# Substitutions in a minibinder against a DUF3861 protein

The starting design was an 84-residue helical minibinder set against a mostly helical surface of a DUF3861 domain-containing protein from Xanthomonadaceae. All structures and binding outcomes here were computed, not measured.

Target: MANSSHRYRLTVTPIESDGLPCQNRCTLEFEHSCHDDWTRILENVQRLRGFNGDERAALVIGTKLLSGLMLAHRKDQADLFEPLQPALAEFIKGLKQRSTLQGDELR

Starting design: SEKENKETFKKMKNVLQILFPEPDPDLDRLLERIKNASPEKILKEMLKFVDEKLADDKDKAEDYKEILRDQYEIFQEKLRRRRQ

Predicted starting complex, target first:
């Protein structure tokens, strides 16, 4: 069977501190596995009004990381994630609506 | 109860919308069709939707179905405890 799972290495490299180039060599790295192709999702939100490209990437990646953890830990951290689930669903619904309206305006 | 059925629908709708975040008229039609259904019918129809939507990715479909079953069980247990 085809496996469409995706595995990402996320790297956060400090590049500036207090307005000066950061010479700190500490890079934070971790891995995340999911079923989503993030590059494809980023293409789908390219026209999200009110956000620049960096902000759209942060929204997609942040939402996917958080939702992935919420779903993976649904049993052992249910009390932690329970309040988040309806809020996150509503947020995702809002992004969906804004993407649709943006497309309609460009027709 | 009818109230608990509606709460179950809302809980499961939230999960399904997180799993399928992109606009999808088939999802919208499913949600409208089952919004007044019993909890057991809601779960059954959502599992069927996952199988149909992800027919070409069985691993993803099985993961999504397990998430839906687990969320259903957790929420039904919450409702049972609330009644006590």
């Amino acid at each position: 069977m085809a496996n469409s799972s995706h595995r990402y290495r996320l790297t956060v490299t400090p590049i500036e501190s207090d307005g000066l180039p950061c010479q700190n060599r500490c890079t934070l790295e971790f891995e995340h596995s999911c079923h989503d192709d993030w590059t494809r999702i980023l293409e789908n939100v390219q026209r999200l009004r009110g956000f620049n490209g960096d902000e759209r990437a942060a929204l997609v990646i942040g939402t996917k990381l958080l939702s992935g953890l919420m779903l993976a830990h649904r049993k052992d951290q249910a009390d932690l994630f329970e309040p988040l689930q309806p809020a996150l669903a509503e947020f995702i619904k809002g992004l969906k609506q804004r993407s649709t309206l943006q497309g309609d305006e460009l027709r | 109860s009818e109230k608990e059925n509606k709460e179950t629908f809302k809980k499961m709708k939230n999960v399904l919308q997180i799993l399928f975040p992109e606009p999808d008229p088939d999802l919208d039609r499913l949600l409208e069709r089952i919004k007044n259904a019993s909890p057991e019918k809601i779960l059954k129809e959502m599992l069927k939707f996952v199988d149909e939507k992800l027919a070409d990715d069985k691993d993803k479909a099985e993961d999504y179905k397990e998430i839906l079953r687990d969320q259903y069980e957790i929420f039904q247990e919450k409702l049972r405890r609330r009644r006590q």

Residues belong to the binder unless marked as the target's. On helix 1, Ile18 rested against target Met70, Ala89 and Ile92. In the following loop, Glu22 hydrogen-bonded to target Asn44. Helix 4 ran from target His35 to Glu82, with Asp70 forming salt bridges to target Arg74 and Lys75. Each trial modified the best design so far, called the working design.

## F20W + E22I + E66W

The thing to know about this combination is that it weakened predicted binding. Trp20 gained a backbone hydrogen bond to target Lys96, but Ile22 could only pack against target Asn44, where glutamate had hydrogen-bonded. On helix 4, Trp66 leaned on target Arg74 while Ile67 lost its packing, perhaps through crowding.

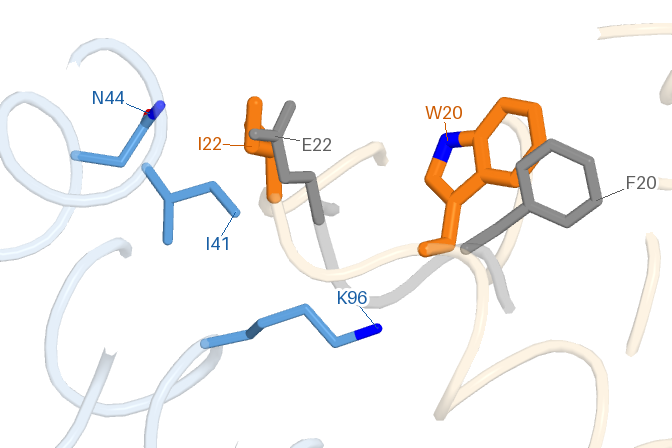
E22I and F20W are shown near target Ile41, Asn44 and Lys96, with old side chains gray, new ones orange and target residues blue. These views use one predicted model apiece and draw its polar contacts as dashes; the text follows the consensus of the predictions, so the two can differ.

## D70Y

Next to the working design, D70Y was predicted to bind far worse. No reliable binding arrangement emerged. A neutral, bulky tyrosine presumably could not replace the aspartate's salt bridges to target Arg74 and Lys75.

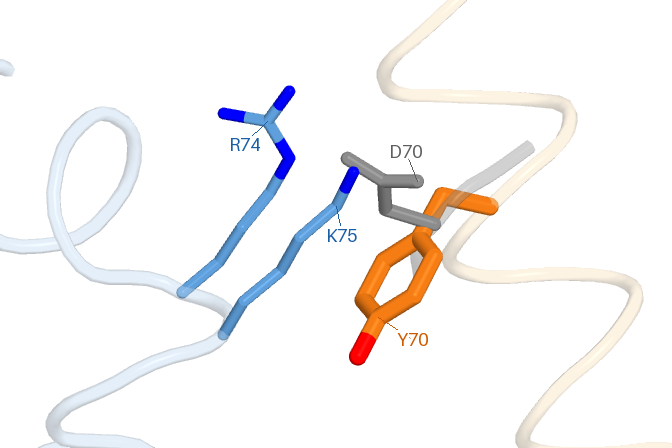
D70Y is shown with target Arg74 and Lys75.

## P21F + D63H

This variant's predicted engagement with the target intensified, and it became the working design. The loop's Pro21 had only grazed the target, whereas Phe21 nestled among target Ile41, Val60, Thr63, Lys64, Ile92 and Leu95. His63 packed against target His35, replacing a hydrogen bond. Filling that largely nonpolar pocket plausibly helped, though this trial could not separate the substitutions.

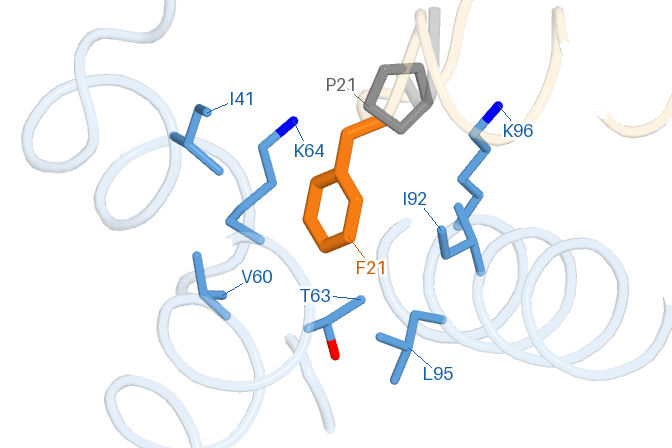
P21F is shown among target Ile41, Thr63, Lys64, Ile92 and Leu95.

## Q71Y

Q71Y strengthened the modelled interaction and was carried forward. On helix 4, glutamine had touched target Arg74 and hydrogen-bonded to target Gln85. Tyrosine gave up that bond but packed against both Leu71 and Arg74 of the target, suggesting that covering nonpolar surface was worth more here.

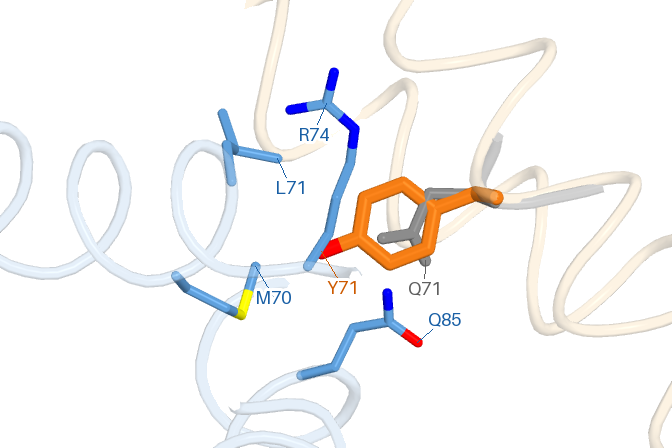
Q71Y is shown with target Met70, Leu71, Arg74 and Gln85.

## K78R

The K78R variant was predicted to bind about as well as the working design and was not kept. Arginine made the same salt bridge to target Glu82 as lysine, so either positive side chain apparently served.

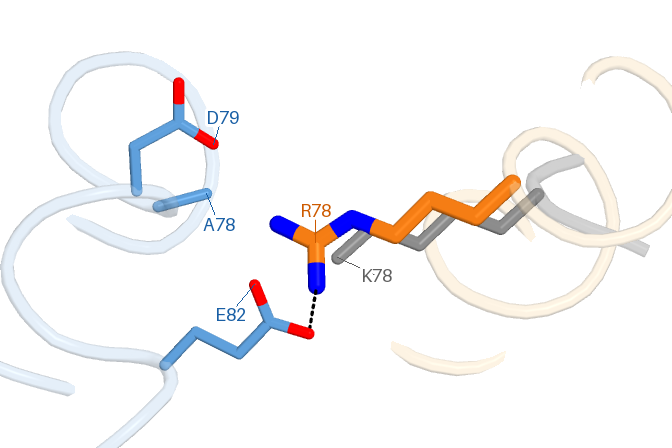
K78R is shown near target Asp79 and Glu82.

## F21L + E22F + I67W

Computed engagement faded sharply with these substitutions. Leu21 still reached target Ile41 and Ile92 but left the pocket's other residues. Phe22 merely rested on target Asn44, losing the hydrogen bond and the salt bridge that Glu22 had by then formed with target Arg40. Trp67 touched the same residues as isoleucine, making the loop the likelier problem.

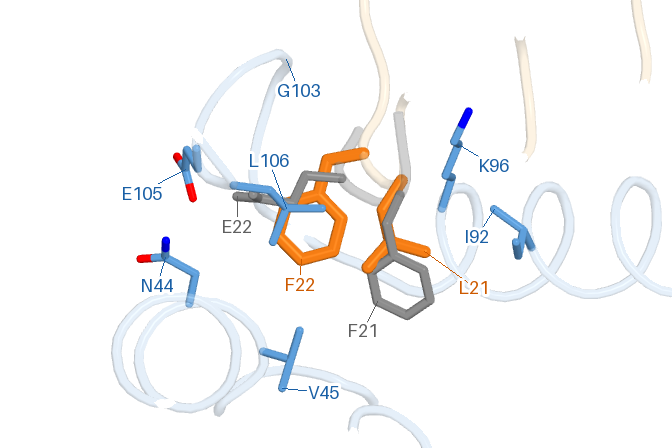
F21L and E22F are shown near target Asn44, Ile92 and Lys96.

## P23F

P23F left the predicted interaction essentially alone and was not adopted. This loop position swapped packing on target Lys96 for packing on target Thr100, apparently an even trade.

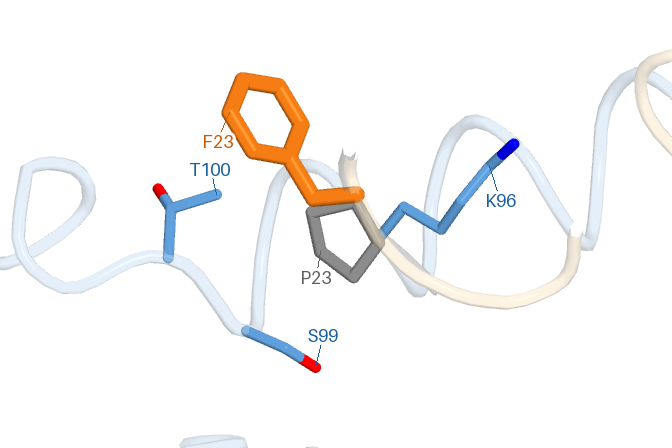
P23F is shown with target Lys96, Ser99 and Thr100.

## F21V

Compared with the working design, F21V bound worse in the prediction. Of the pocket residues, valine reached only target Ile41, and nearby Gln17 lost a hydrogen bond to target Lys96. This single substitution supported the idea that position 21 needed a large side chain.

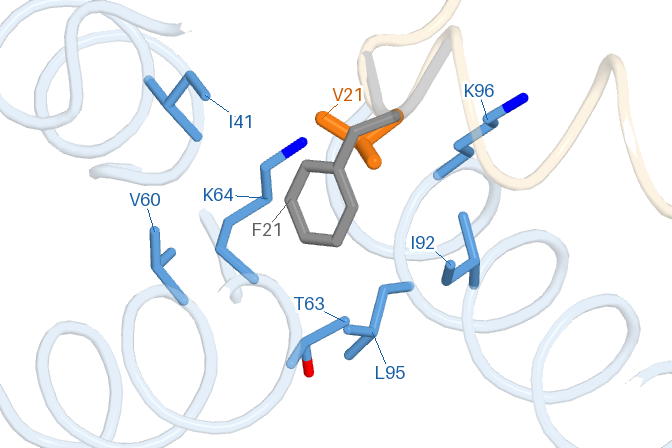
F21V is shown among target Ile41, Thr63, Lys64, Ile92 and Leu95.

## L19Y

The L19Y variant's expected engagement declined. At the end of helix 1, tyrosine packed against target Leu71, which leucine had only brushed. The contacts did not explain the decline.

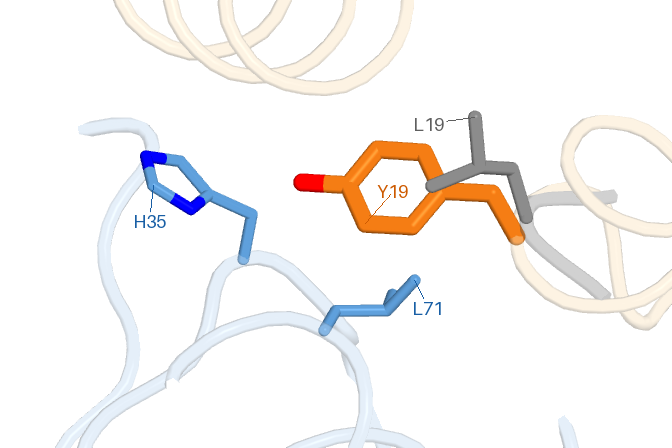
L19Y is shown with target His35 and Leu71.

## L27R + F75Y

This pair weakened the predicted interaction. Both original residues had scarcely met the target. Tyr75 added a hydrogen bond to target Gln85, but Arg27 on helix 2 brought positive charge close to target Lys96, which lost a hydrogen bond with Gln17. Repulsion may have outweighed the gain.

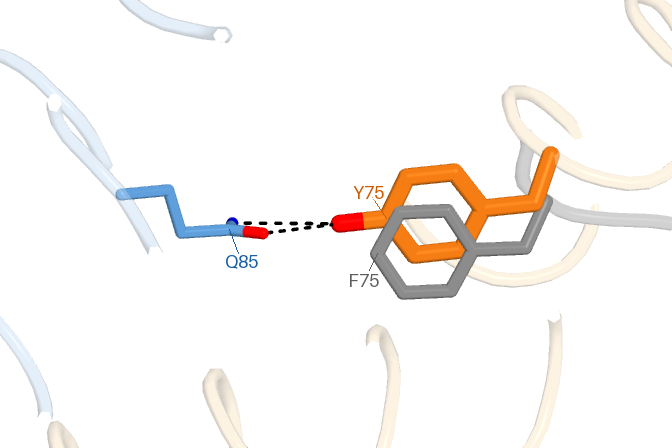
F75Y is shown with target Gln85.

## K11Y + K13E + F20W

This variant was predicted to bind better than the working design and replaced it. On helix 1, Tyr11 packed against target Gln85, which Lys11 had largely left. Glu13 turned a position without steady contact into a salt bridge with target Lys93, and Lys10 paired with target Glu90.

Trp20 kept the backbone hydrogen bond to target Lys96 that Phe20 had acquired. F20W had also appeared in the unsuccessful first trial, so its own contribution remained unclear.

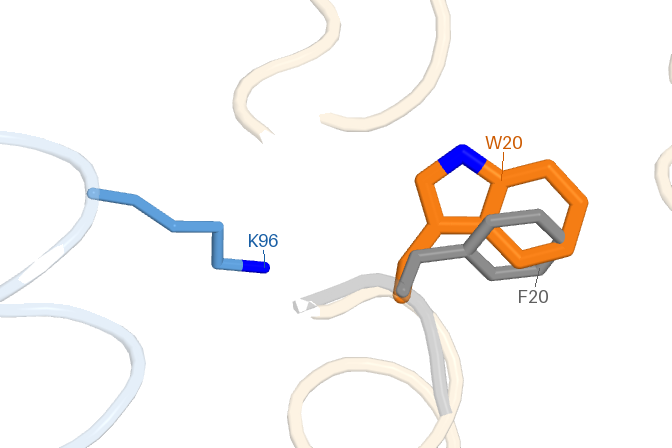
F20W is shown with target Lys96.

## D70K + Y71Q

Modelled engagement dropped steeply with this pair. Lys70 lost both salt bridges, as expected for a positive residue facing target Arg74 and Lys75. Gln71 still packed against the target and hydrogen-bonded to its backbone, but undid an earlier gain. Alongside D70Y, this pointed to a need for negative charge at position 70.

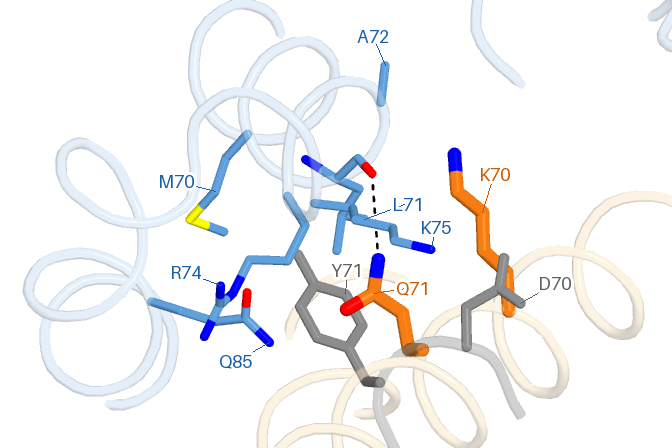
D70K and Y71Q are shown near target Leu71, Arg74 and Lys75.

## Q17N + L27R + Y71R

These substitutions greatly weakened predicted binding. The complex could not be modelled reliably, so explanations were tentative. Asn17 may have been too short to keep glutamine's contacts with target Lys93 and Lys96, while Arg27 and Arg71 put positive charge where target Lys96 and Arg74 had been close by.

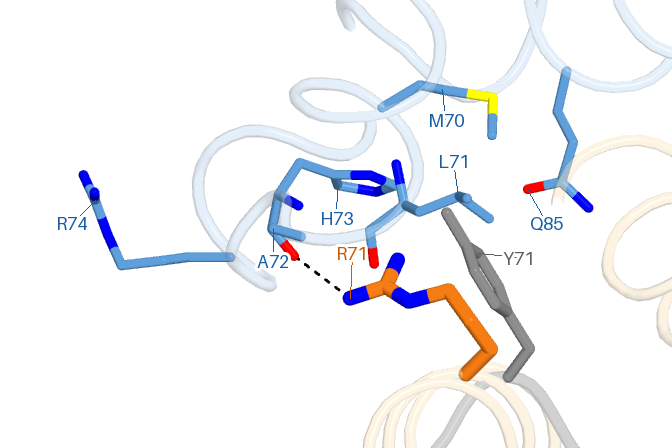
Y71R is shown near target Met70, Leu71, Arg74 and Gln85.

## E22D

E22D bound about as well as the working design in the model and was not kept. The shorter aspartate lost the salt bridge to target Arg40 and the packing on target Ile41, but still hydrogen-bonded to target Asn44. The lost contacts therefore seemed dispensable.

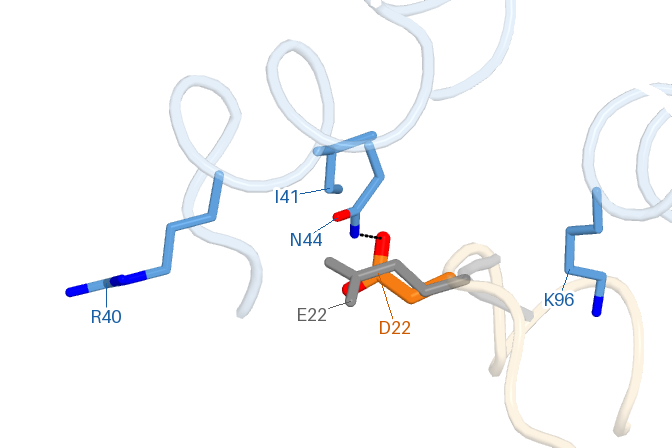
E22D is shown with target Arg40, Ile41 and Asn44.

## I18R

With I18R, predicted engagement fell. Arginine retained most of isoleucine's packing and hydrogen-bonded to target Gln85, but lost target Leu71. Placing a charge among target Met70, Leu88 and Ile92 probably cost more than the new bond repaid.

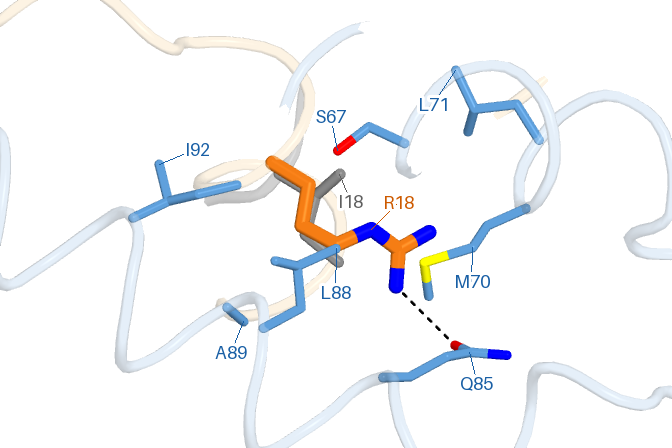
I18R is shown among target Met70, Leu71, Gln85, Leu88 and Ile92.

## Y64F + I74K + K78R

These helix 4 substitutions left computed binding about the same and were set aside. Position 64 had little contact either way. Lys74 traded packing on target Arg74 for a salt bridge to target Glu82, which Arg78 also engaged, so the added charge may have been redundant.

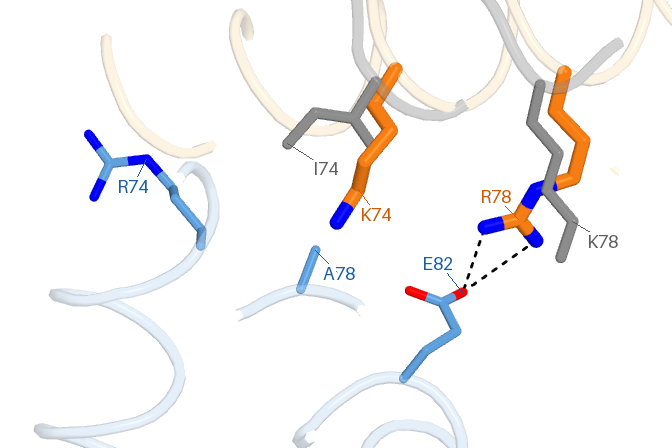
I74K and K78R are shown with target Arg74 and Glu82.

## V15S

V15S was predicted to roughly match the working design and was not adopted. Valine had only skimmed target Gln85, whereas Ser15 and its helix 1 neighbors hydrogen-bonded to it. The loss of Glu66's salt bridge and Tyr71's hydrogen bond may have offset this.

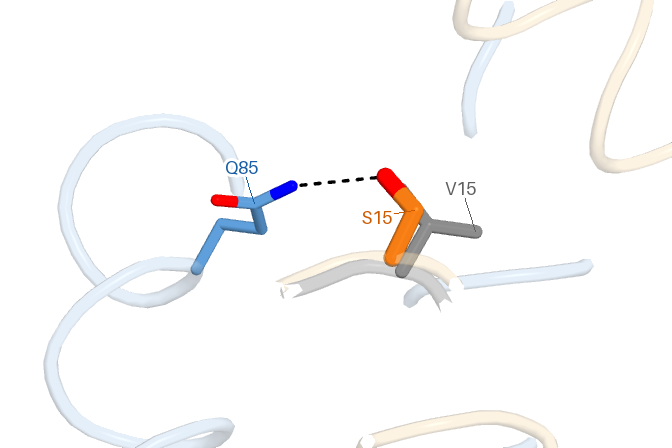
V15S is shown with target Gln85.

## K10P

Expected engagement held steady with K10P, which was not kept. Proline removed the salt bridge from helix 1 to target Glu90, suggesting that this pairing contributed little.

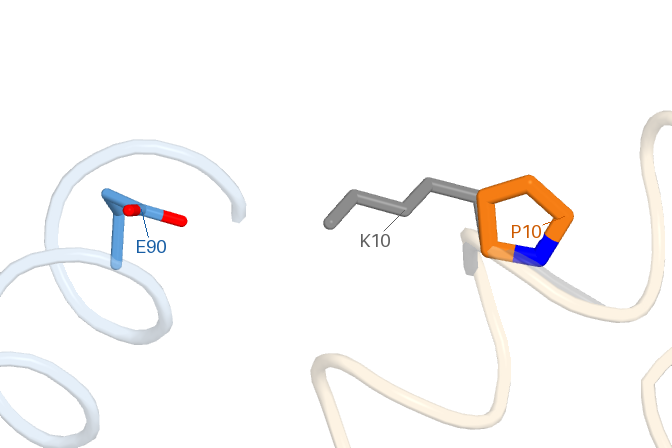
K10P is shown with target Glu90.

## N14L + E22Q + K78E

This combination weakened the modelled interaction. Leu14 kept asparagine's contact with target Ala89 and added target Pro86. However, Gln22 only packed on target Asn44, losing glutamate's polar contacts, and Glu78 could not pair with the like-charged target Glu82. Either loss could have been responsible.

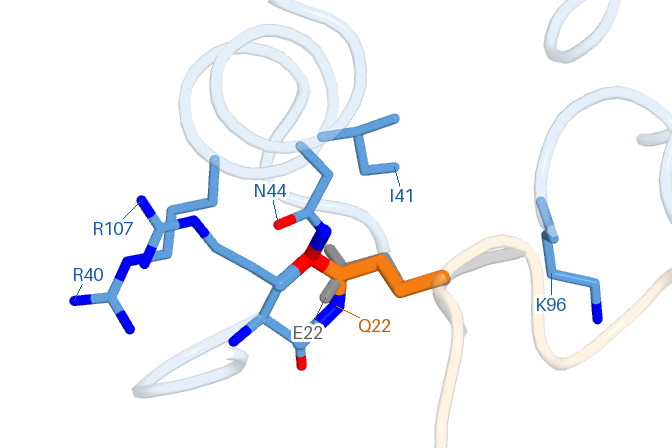
E22Q is shown with target Arg40, Ile41 and Asn44.

## The final design

The best design carried K11Y + K13E + F20W + P21F + D63H + Q71Y. It was predicted to bind far better than the start, with a confidently modelled interface.

Final design: SEKENKETFKYMENVLQILWFEPDPDLDRLLERIKNASPEKILKEMLKFVDEKLADDKDKAEHYKEILRDYYEIFQEKLRRRRQ

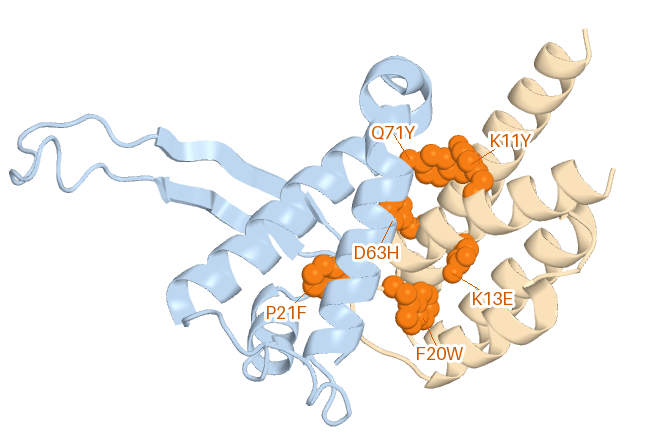
The final complex is shown with the target pale blue, the binder pale orange and side chains that differ from the start as orange spheres.

## What this target wants

The predictions favored a nonpolar center: Ile18 against target Met70, Leu88 and Ile92, a large aromatic residue at 21 between target Ile41 and Ile92, and Tyr71 over target Leu71 and Arg74.

Around that center, they favored complementary charge, above all Asp70 facing target Arg74 and Lys75. Either acid suited position 22 near target Asn44, and either lysine or arginine suited position 78 near target Glu82. Gln17 hydrogen-bonded to target Lys96, and Glu13 paired with target Lys93, though neither was tested alone. Positions 10, 15 and 23 tolerated the substitutions tried.

The predictions argued against shrinking residue 21, putting arginine at 18 or tyrosine at 19, and removing the acid at 70. Less certainly, since these came only in combinations, they also disfavored losing the acid at 22 and placing like charges opposite target Lys96, Arg74 or Glu82.